Side-chain substitutions in a minibinder designed against ribosomal silencing factor RsfS

Target sequence: MKLIIESRHRALRAARAAREKQAEDVMLMDVRAHSGVTDFFLLATASSTRQIAAIAEWVEHELRQCGGRVLHIEGLTEPKPAKRRTISLASRALAWPGGDGLSWVLMDCGDLVVHVFNPPAREFYQLEHLWADAPRIPVE

Starting binder sequence: GRLTPSAYVDRVDEVVSELAAAGLSDDEVIAAVMADPEFQSPLFSEYQRRLLVRRALRRWEREARQ

The target is RsfS from an unclassified member of Candidatus Omnitrophota, and the binder is a 66-residue miniprotein. The site spans a strand surface that includes target Glu74, Trp104 and Leu106, the loop around Asp100, and a largely helical stretch from Phe124 to Trp131. The binder meets it with its first and third helices and the loops leading into them. All structures and outcomes described here are model predictions, and none comes from an experiment.

Each design carries two substitutions in the binder and is compared with the reference, the best design up to that point. The starting sequence is the first reference.

The first design combines S45D and R54Q. Binder Ser45, in the loop before helix 3, hydrogen-bonds to target Glu74, while Arg54 only grazes target Ser35. The pair is predicted to be very harmful, and the model cannot place the binder reliably. Aspartate would replace a hydrogen-bond donor with a negative charge beside Glu74, a plausible source of repulsion.

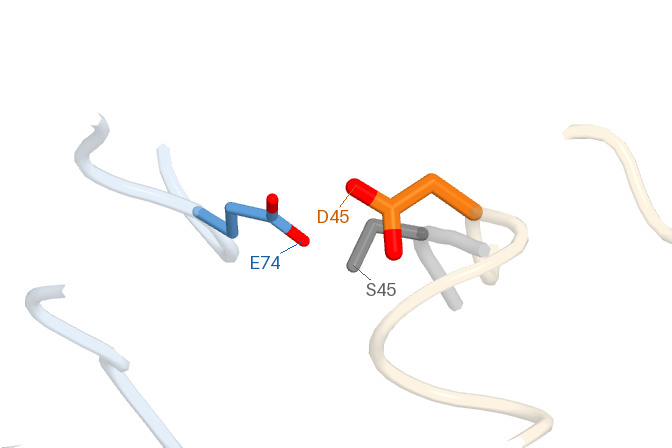
S45D near target Glu74, overlaid on the reference pose, with the old side chain gray, the new one orange and target residues blue. Only one of the repeated predictions is pictured each time, with dashes for its possible hydrogen bonds; a bond that most other predictions lack is treated as absent in the text.

Next come T4S and Q66R. Binder Thr4 rests against target Asp100, and the terminal Gln66 has no lasting contact. These changes are predicted to be harmless but bring no clear gain, so the reference stands. Ser4 stays against Asp100 and adds a hydrogen bond to it, while Arg66 remains unengaged. The threonine methyl group appears dispensable.

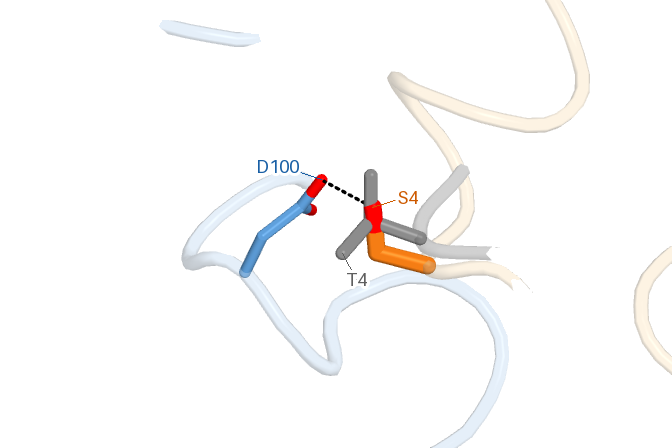
T4S beside target Asp100.

V9I and L43G alter binder Val9, which lies against target Phe124 from helix 1, and the loop residue Leu43, which brushes target Trp96 and Pro97. The combination is predicted to be harmful and yields no dependable pose. Isoleucine may fit poorly against Phe124, or glycine may loosen the loop.

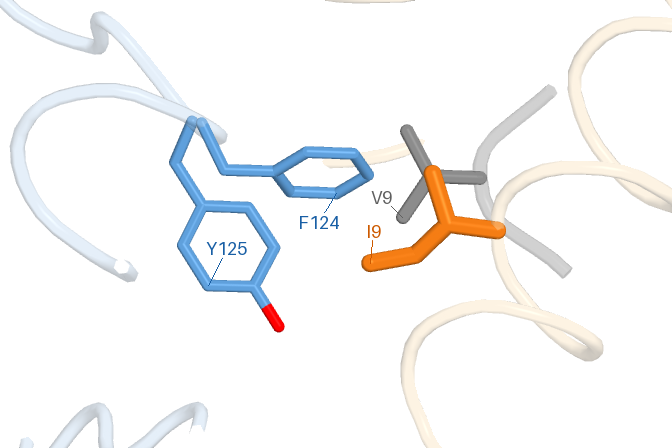
V9I with target Phe124 and Tyr125.

Q48V and R62Y both fall in helix 3. Binder Gln48 lies against target Trp104 and hydrogen-bonds to its backbone, and Arg62 bonds to the backbone of target His129. The predicted effect is severely harmful, with the binder's position left uncertain. Valine cannot make the glutamine's side-chain hydrogen bond and is less suited to a helix, though Tyr62 may share the blame.

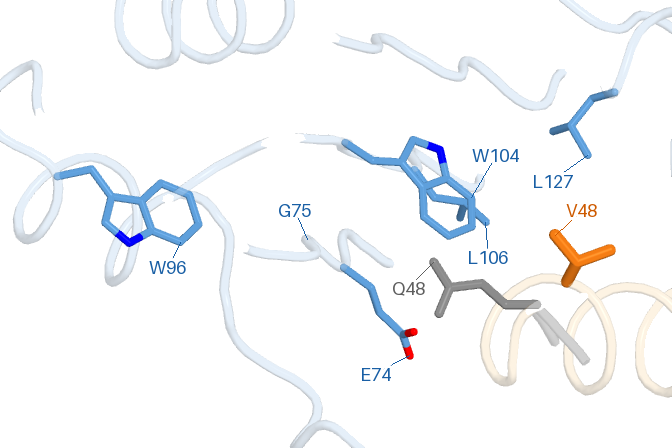
Q48V among target Glu74, Trp104 and Leu106.

Another design pairs P5N with S45D. Binder Pro5 touches target Asp100 at the start of helix 1, and Ser45 bonds to target Glu74. This is predicted to be very harmful, again without a reliable pose. Two different partners have now accompanied Asp45 to the same result, strengthening the suspicion of a charge conflict with Glu74.

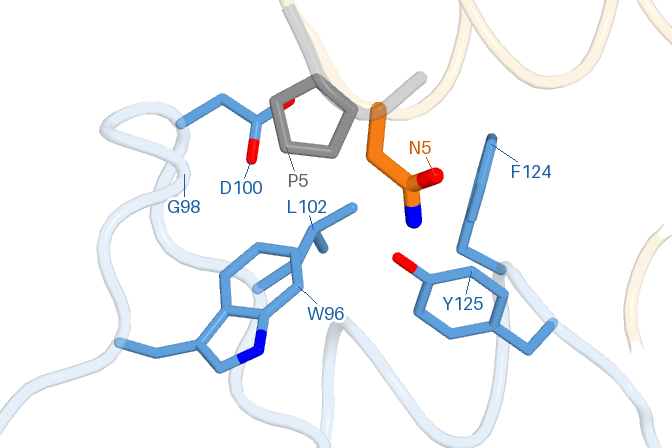
P5N near target Gly98, Asp100 and Leu102, overlaid on the reference pose.

P5M and L43W replace the proline next to target Asp100 and the leucine at the edge of target Trp96 and Pro97. Together they are predicted to be highly harmful. No trustworthy arrangement emerges, so contacts cannot explain the loss, although tryptophan may be too bulky for this loop position.

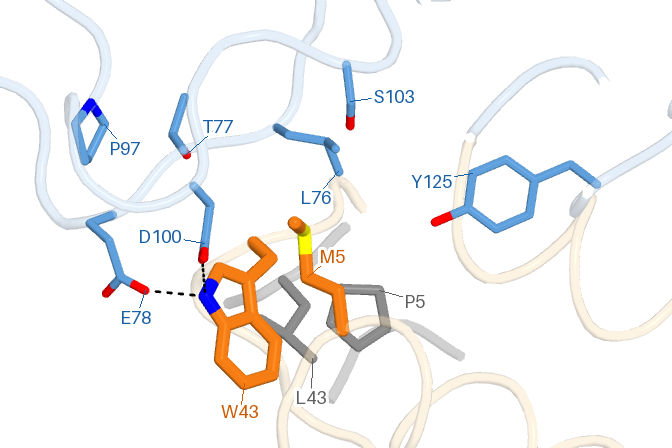
P5M and L43W with target residues including Pro97, Asp100 and Ser103.

L51I and R58M change helix 3 where binder Leu51 meets target Trp104 and Arg58 meets target Leu130. The design is predicted to be harmful. Ile51 keeps Trp104 and also reaches target Leu127, and Met58 keeps Leu130, so the contacts offer no obvious cause. The lower helix propensity of isoleucine and the loss of arginine's charge are both candidates.

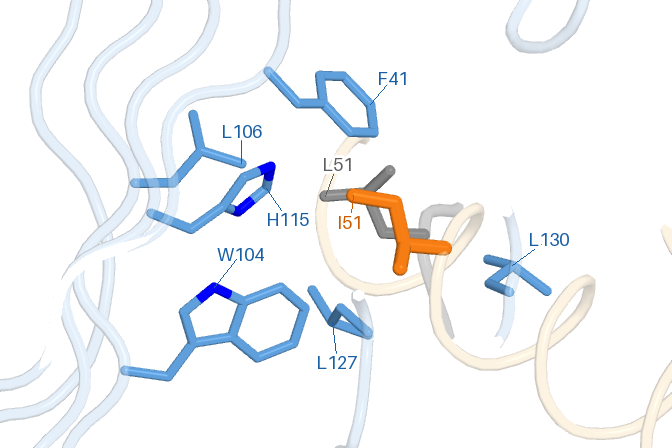
L51I facing target Trp104, Leu106 and Leu127.

T4S returns alongside Y47R. Binder Thr4 sits against target Asp100, and Tyr47, early in helix 3, lies on target Glu74 and Leu106. The prediction is that this pair is harmful, and the pose becomes uncertain. Because T4S was tolerated earlier, Arg47 is the likelier cause. An opposite charge near Glu74 is apparently not enough to make a long, flexible side chain fit.

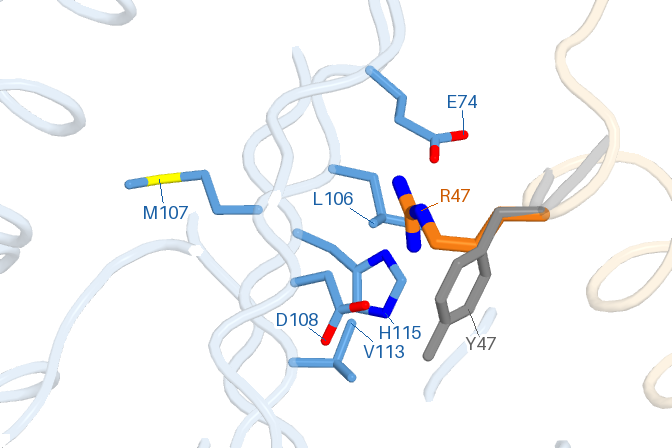
Y47R near target Glu74, Leu106 and Asp108, overlaid on the reference pose.

In the design with E18R and L51F, binder Glu18 in helix 1 starts with no stable contact, and Leu51 with target Trp104 alone. The substitutions are predicted to be strongly helpful, and both are carried into a new reference. Arg18 stays clear of the target, whereas Phe51 nestles among target Phe41, Trp104, Leu106, His115, Leu127 and Trp131. Further along the helix, binder Arg55 gains target Leu127, and Arg58 gains Trp131 and a salt bridge to Asp133. The ring probably fills a hydrophobic pocket that leucine left partly empty, although an indirect contribution from Arg18 is not excluded.

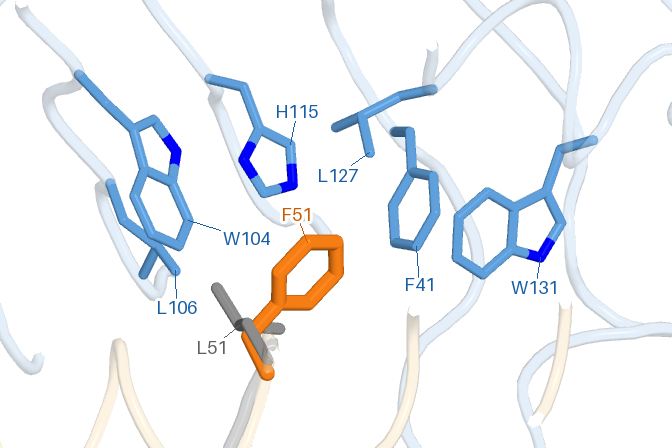
L51F among target Phe41, Trp104, Leu106, His115, Leu127 and Trp131, with the earlier binder overlaid on the new pose.

P5K and Y47N follow. In the updated reference, binder Pro5 still touches target Asp100, while Tyr47 hydrogen-bonds to target His72 and lies against His72, Glu74 and Asp108. This pair is predicted to be helpful, and the design becomes the reference. Lys5 makes a backbone-to-backbone hydrogen bond with target Gly98, leans on Leu102 and bonds to its backbone. Asn47 gives up His72 and Asp108 but hydrogen-bonds to Glu74. Either change could account for the gain. Removing proline frees a backbone NH, but the earlier Asn5 and Met5 designs show that this does not guarantee an improvement.

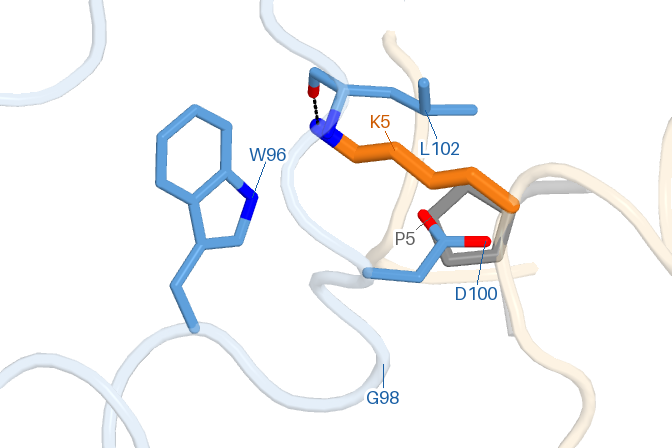
P5K with target Trp96, Gly98, Asp100 and Leu102.

S45H and R55L replace two hydrogen-bonding residues. Binder Ser45 bonds to target Glu74, and Arg55 bonds to the backbone of target Tyr125 while lying along Tyr125, Leu127 and Leu130. The result is predicted to be very harmful, with no settled pose. Leucine offers hydrophobic surface but cannot supply the arginine's hydrogen bond, and histidine may be too large for the serine's place.

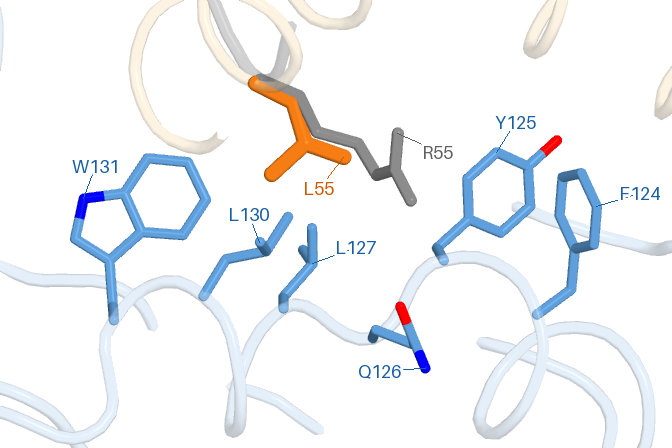
R55L near target Tyr125, Leu127 and Leu130, overlaid on the reference pose.

L43Y and R62P act on binder Leu43, now against target Gly98, and Arg62, now against target Leu130. They are predicted to be severely harmful. Tyr43 retains Gly98, but Pro62 has no persistent contact with the target. Proline probably disrupts the end of helix 3 as well, although the effect of the tyrosine cannot be separated out.

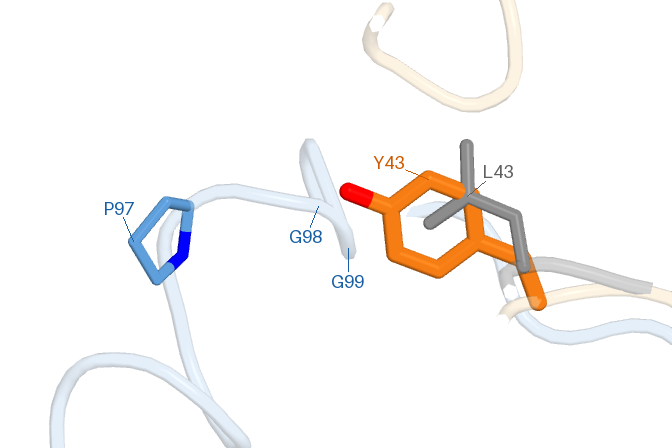
L43Y beside target Pro97, Gly98 and Gly99.

S45L and N47A change binder Ser45 and Asn47, which both touch and hydrogen-bond to target Glu74. Replacing them is predicted to be highly harmful, and the model finds no convincing pose. Neither new side chain can donate a hydrogen bond, which would leave the carboxylate facing nonpolar groups in place of its partners.

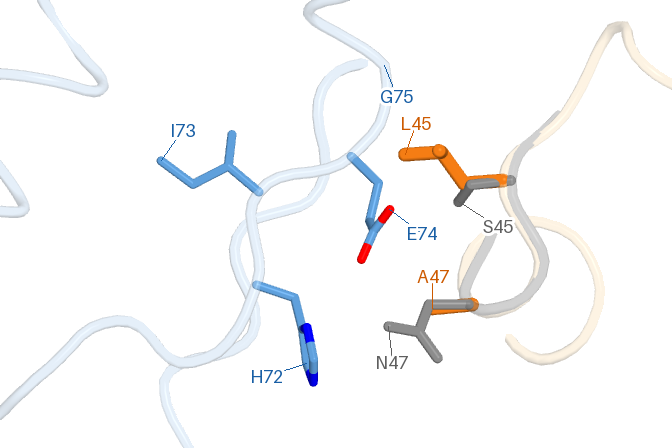
S45L and N47A around target Glu74, overlaid on the reference pose.

D10L is tested with R55A. Binder Asp10 only skims target Phe124, whereas Arg55 holds the backbone of target Tyr125 and covers Leu127 and Leu130. This design is predicted to be very harmful. Leu10 makes no lasting contact, and Ala55 merely brushes target Leu130 and Trp131. Losing both the arginine's hydrogen bond and its long packing surface is the likeliest explanation.

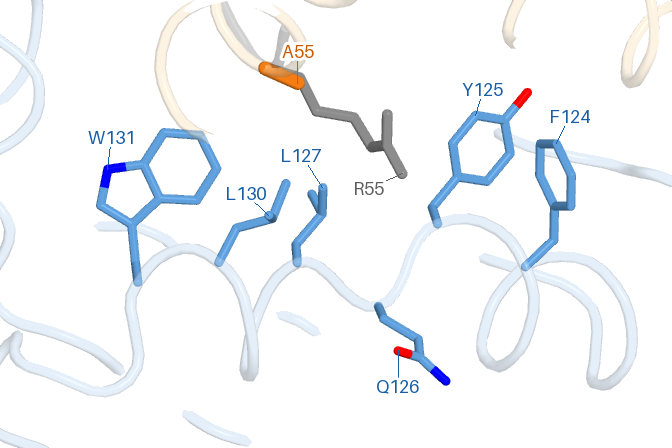
R55A opposite target Tyr125, Leu127, Leu130 and Trp131.

R2E and F51I involve binder Arg2, which has no regular contact, and Phe51, which occupies the pocket beside target Trp104. Their effect is predicted to be harmful. Glu2 remains free, while Ile51 keeps only target Trp104 and Leu127. Neighbouring contacts shift too: binder Phe44, Gln48 and Arg55 pick up target Tyr125, Leu106 and the Phe124 backbone, respectively, while Gln48 loses Glu74, Arg54 loses Val37 and Arg55 loses Leu130. As with leucine, a smaller aliphatic side chain seems unable to fill the pocket.

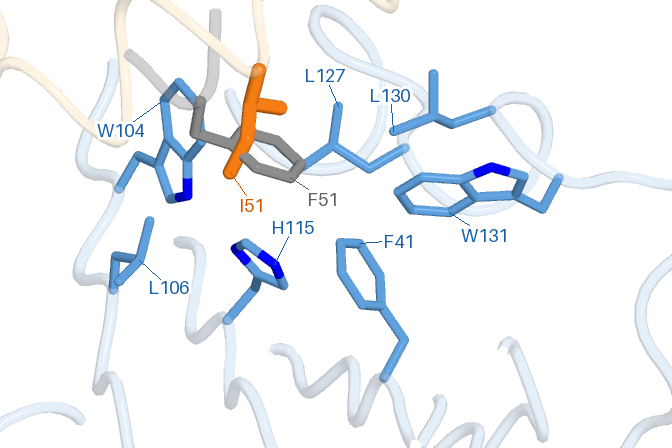
F51I with target Phe41, Trp104, Leu106, His115, Leu127 and Trp131.

V9A and F44M modify binder Val9, against target Phe124, and the loop residue Phe44, against target Trp104. The two are predicted to be strongly harmful. Ala9 still meets Phe124, but Met44 scarcely reaches Trp104, and binder Lys5 no longer rests on target Leu102. Weaker packing around the tryptophan is a plausible cause, perhaps compounded by the smaller residue in helix 1.

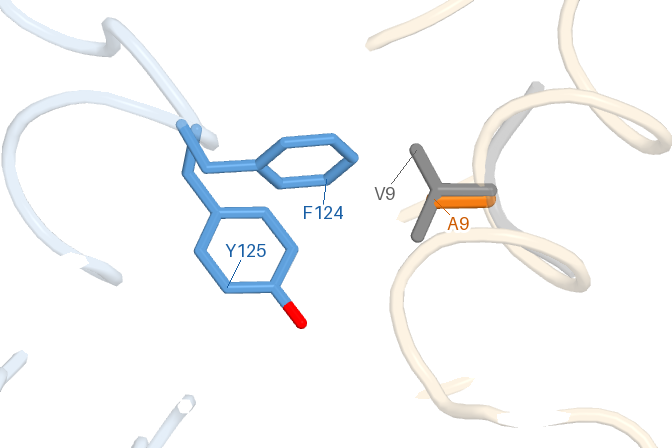
V9A beside target Phe124 and Tyr125.

N47E and R55Q replace binder Asn47, bonded to target Glu74, and Arg55, bonded to the backbone of target Tyr125. The outcome is predicted to be very harmful, and the binder cannot be positioned with confidence. Glu47 would set one carboxylate against another, and glutamine, though polar, lacks arginine's reach and charge.

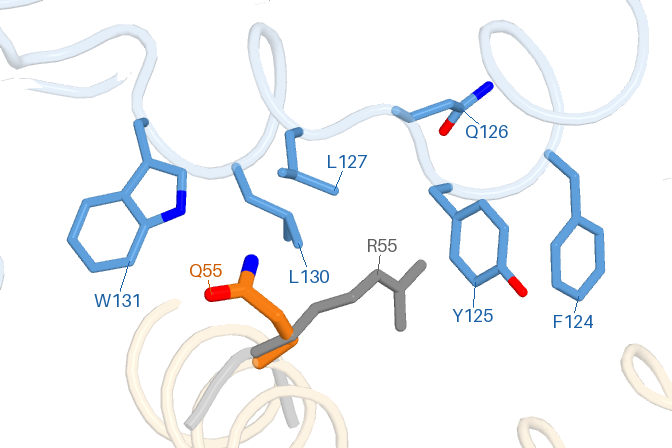
R55Q near target Tyr125, Leu127 and Leu130, overlaid on the reference pose.

The best design overall carries P5K, E18R, Y47N and L51F. It is predicted to be far better than the starting binder, and its interface is modelled with confidence.

Final binder sequence: GRLTKSAYVDRVDEVVSRLAAAGLSDDEVIAAVMADPEFQSPLFSENQRRFLVRRALRRWEREARQ

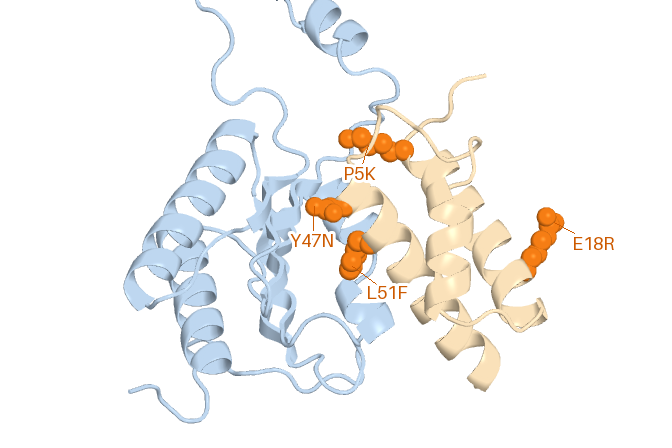
The final complex, with the target pale blue, the binder pale orange and side chains that differ from the start as orange spheres.

Above all, the predictions favor phenylalanine over leucine or isoleucine at binder position 51, in the hydrophobic pocket lined by target Phe41, Trp104, Leu106, His115, Leu127 and Trp131. Around it, they favor keeping binder Phe44, Gln48 and Leu52 against target Trp104, Arg55 reaching the target Tyr125 backbone, and Arg58 paired with target Asp133. Target Glu74 appears best served by compact, neutral hydrogen-bond donors, namely binder Ser45 and Asn47. In helix 1, the favored arrangement has Lys5 engaging the target backbone at Gly98 and Leu102, Ser6 bonded to target Asp100, and Val9 against target Phe124, with either threonine or serine just before the helix at position 4.

The predictions disfavor acidic or nonpolar replacements for the partners of Glu74, shorter side chains at binder position 55, and proline late in helix 3. Designs with glycine or a large aromatic residue at position 43 also fare poorly. Because every substitution is tested with a partner, these preferences are inferences, firmest where several designs agree, as at positions 45, 51 and 55.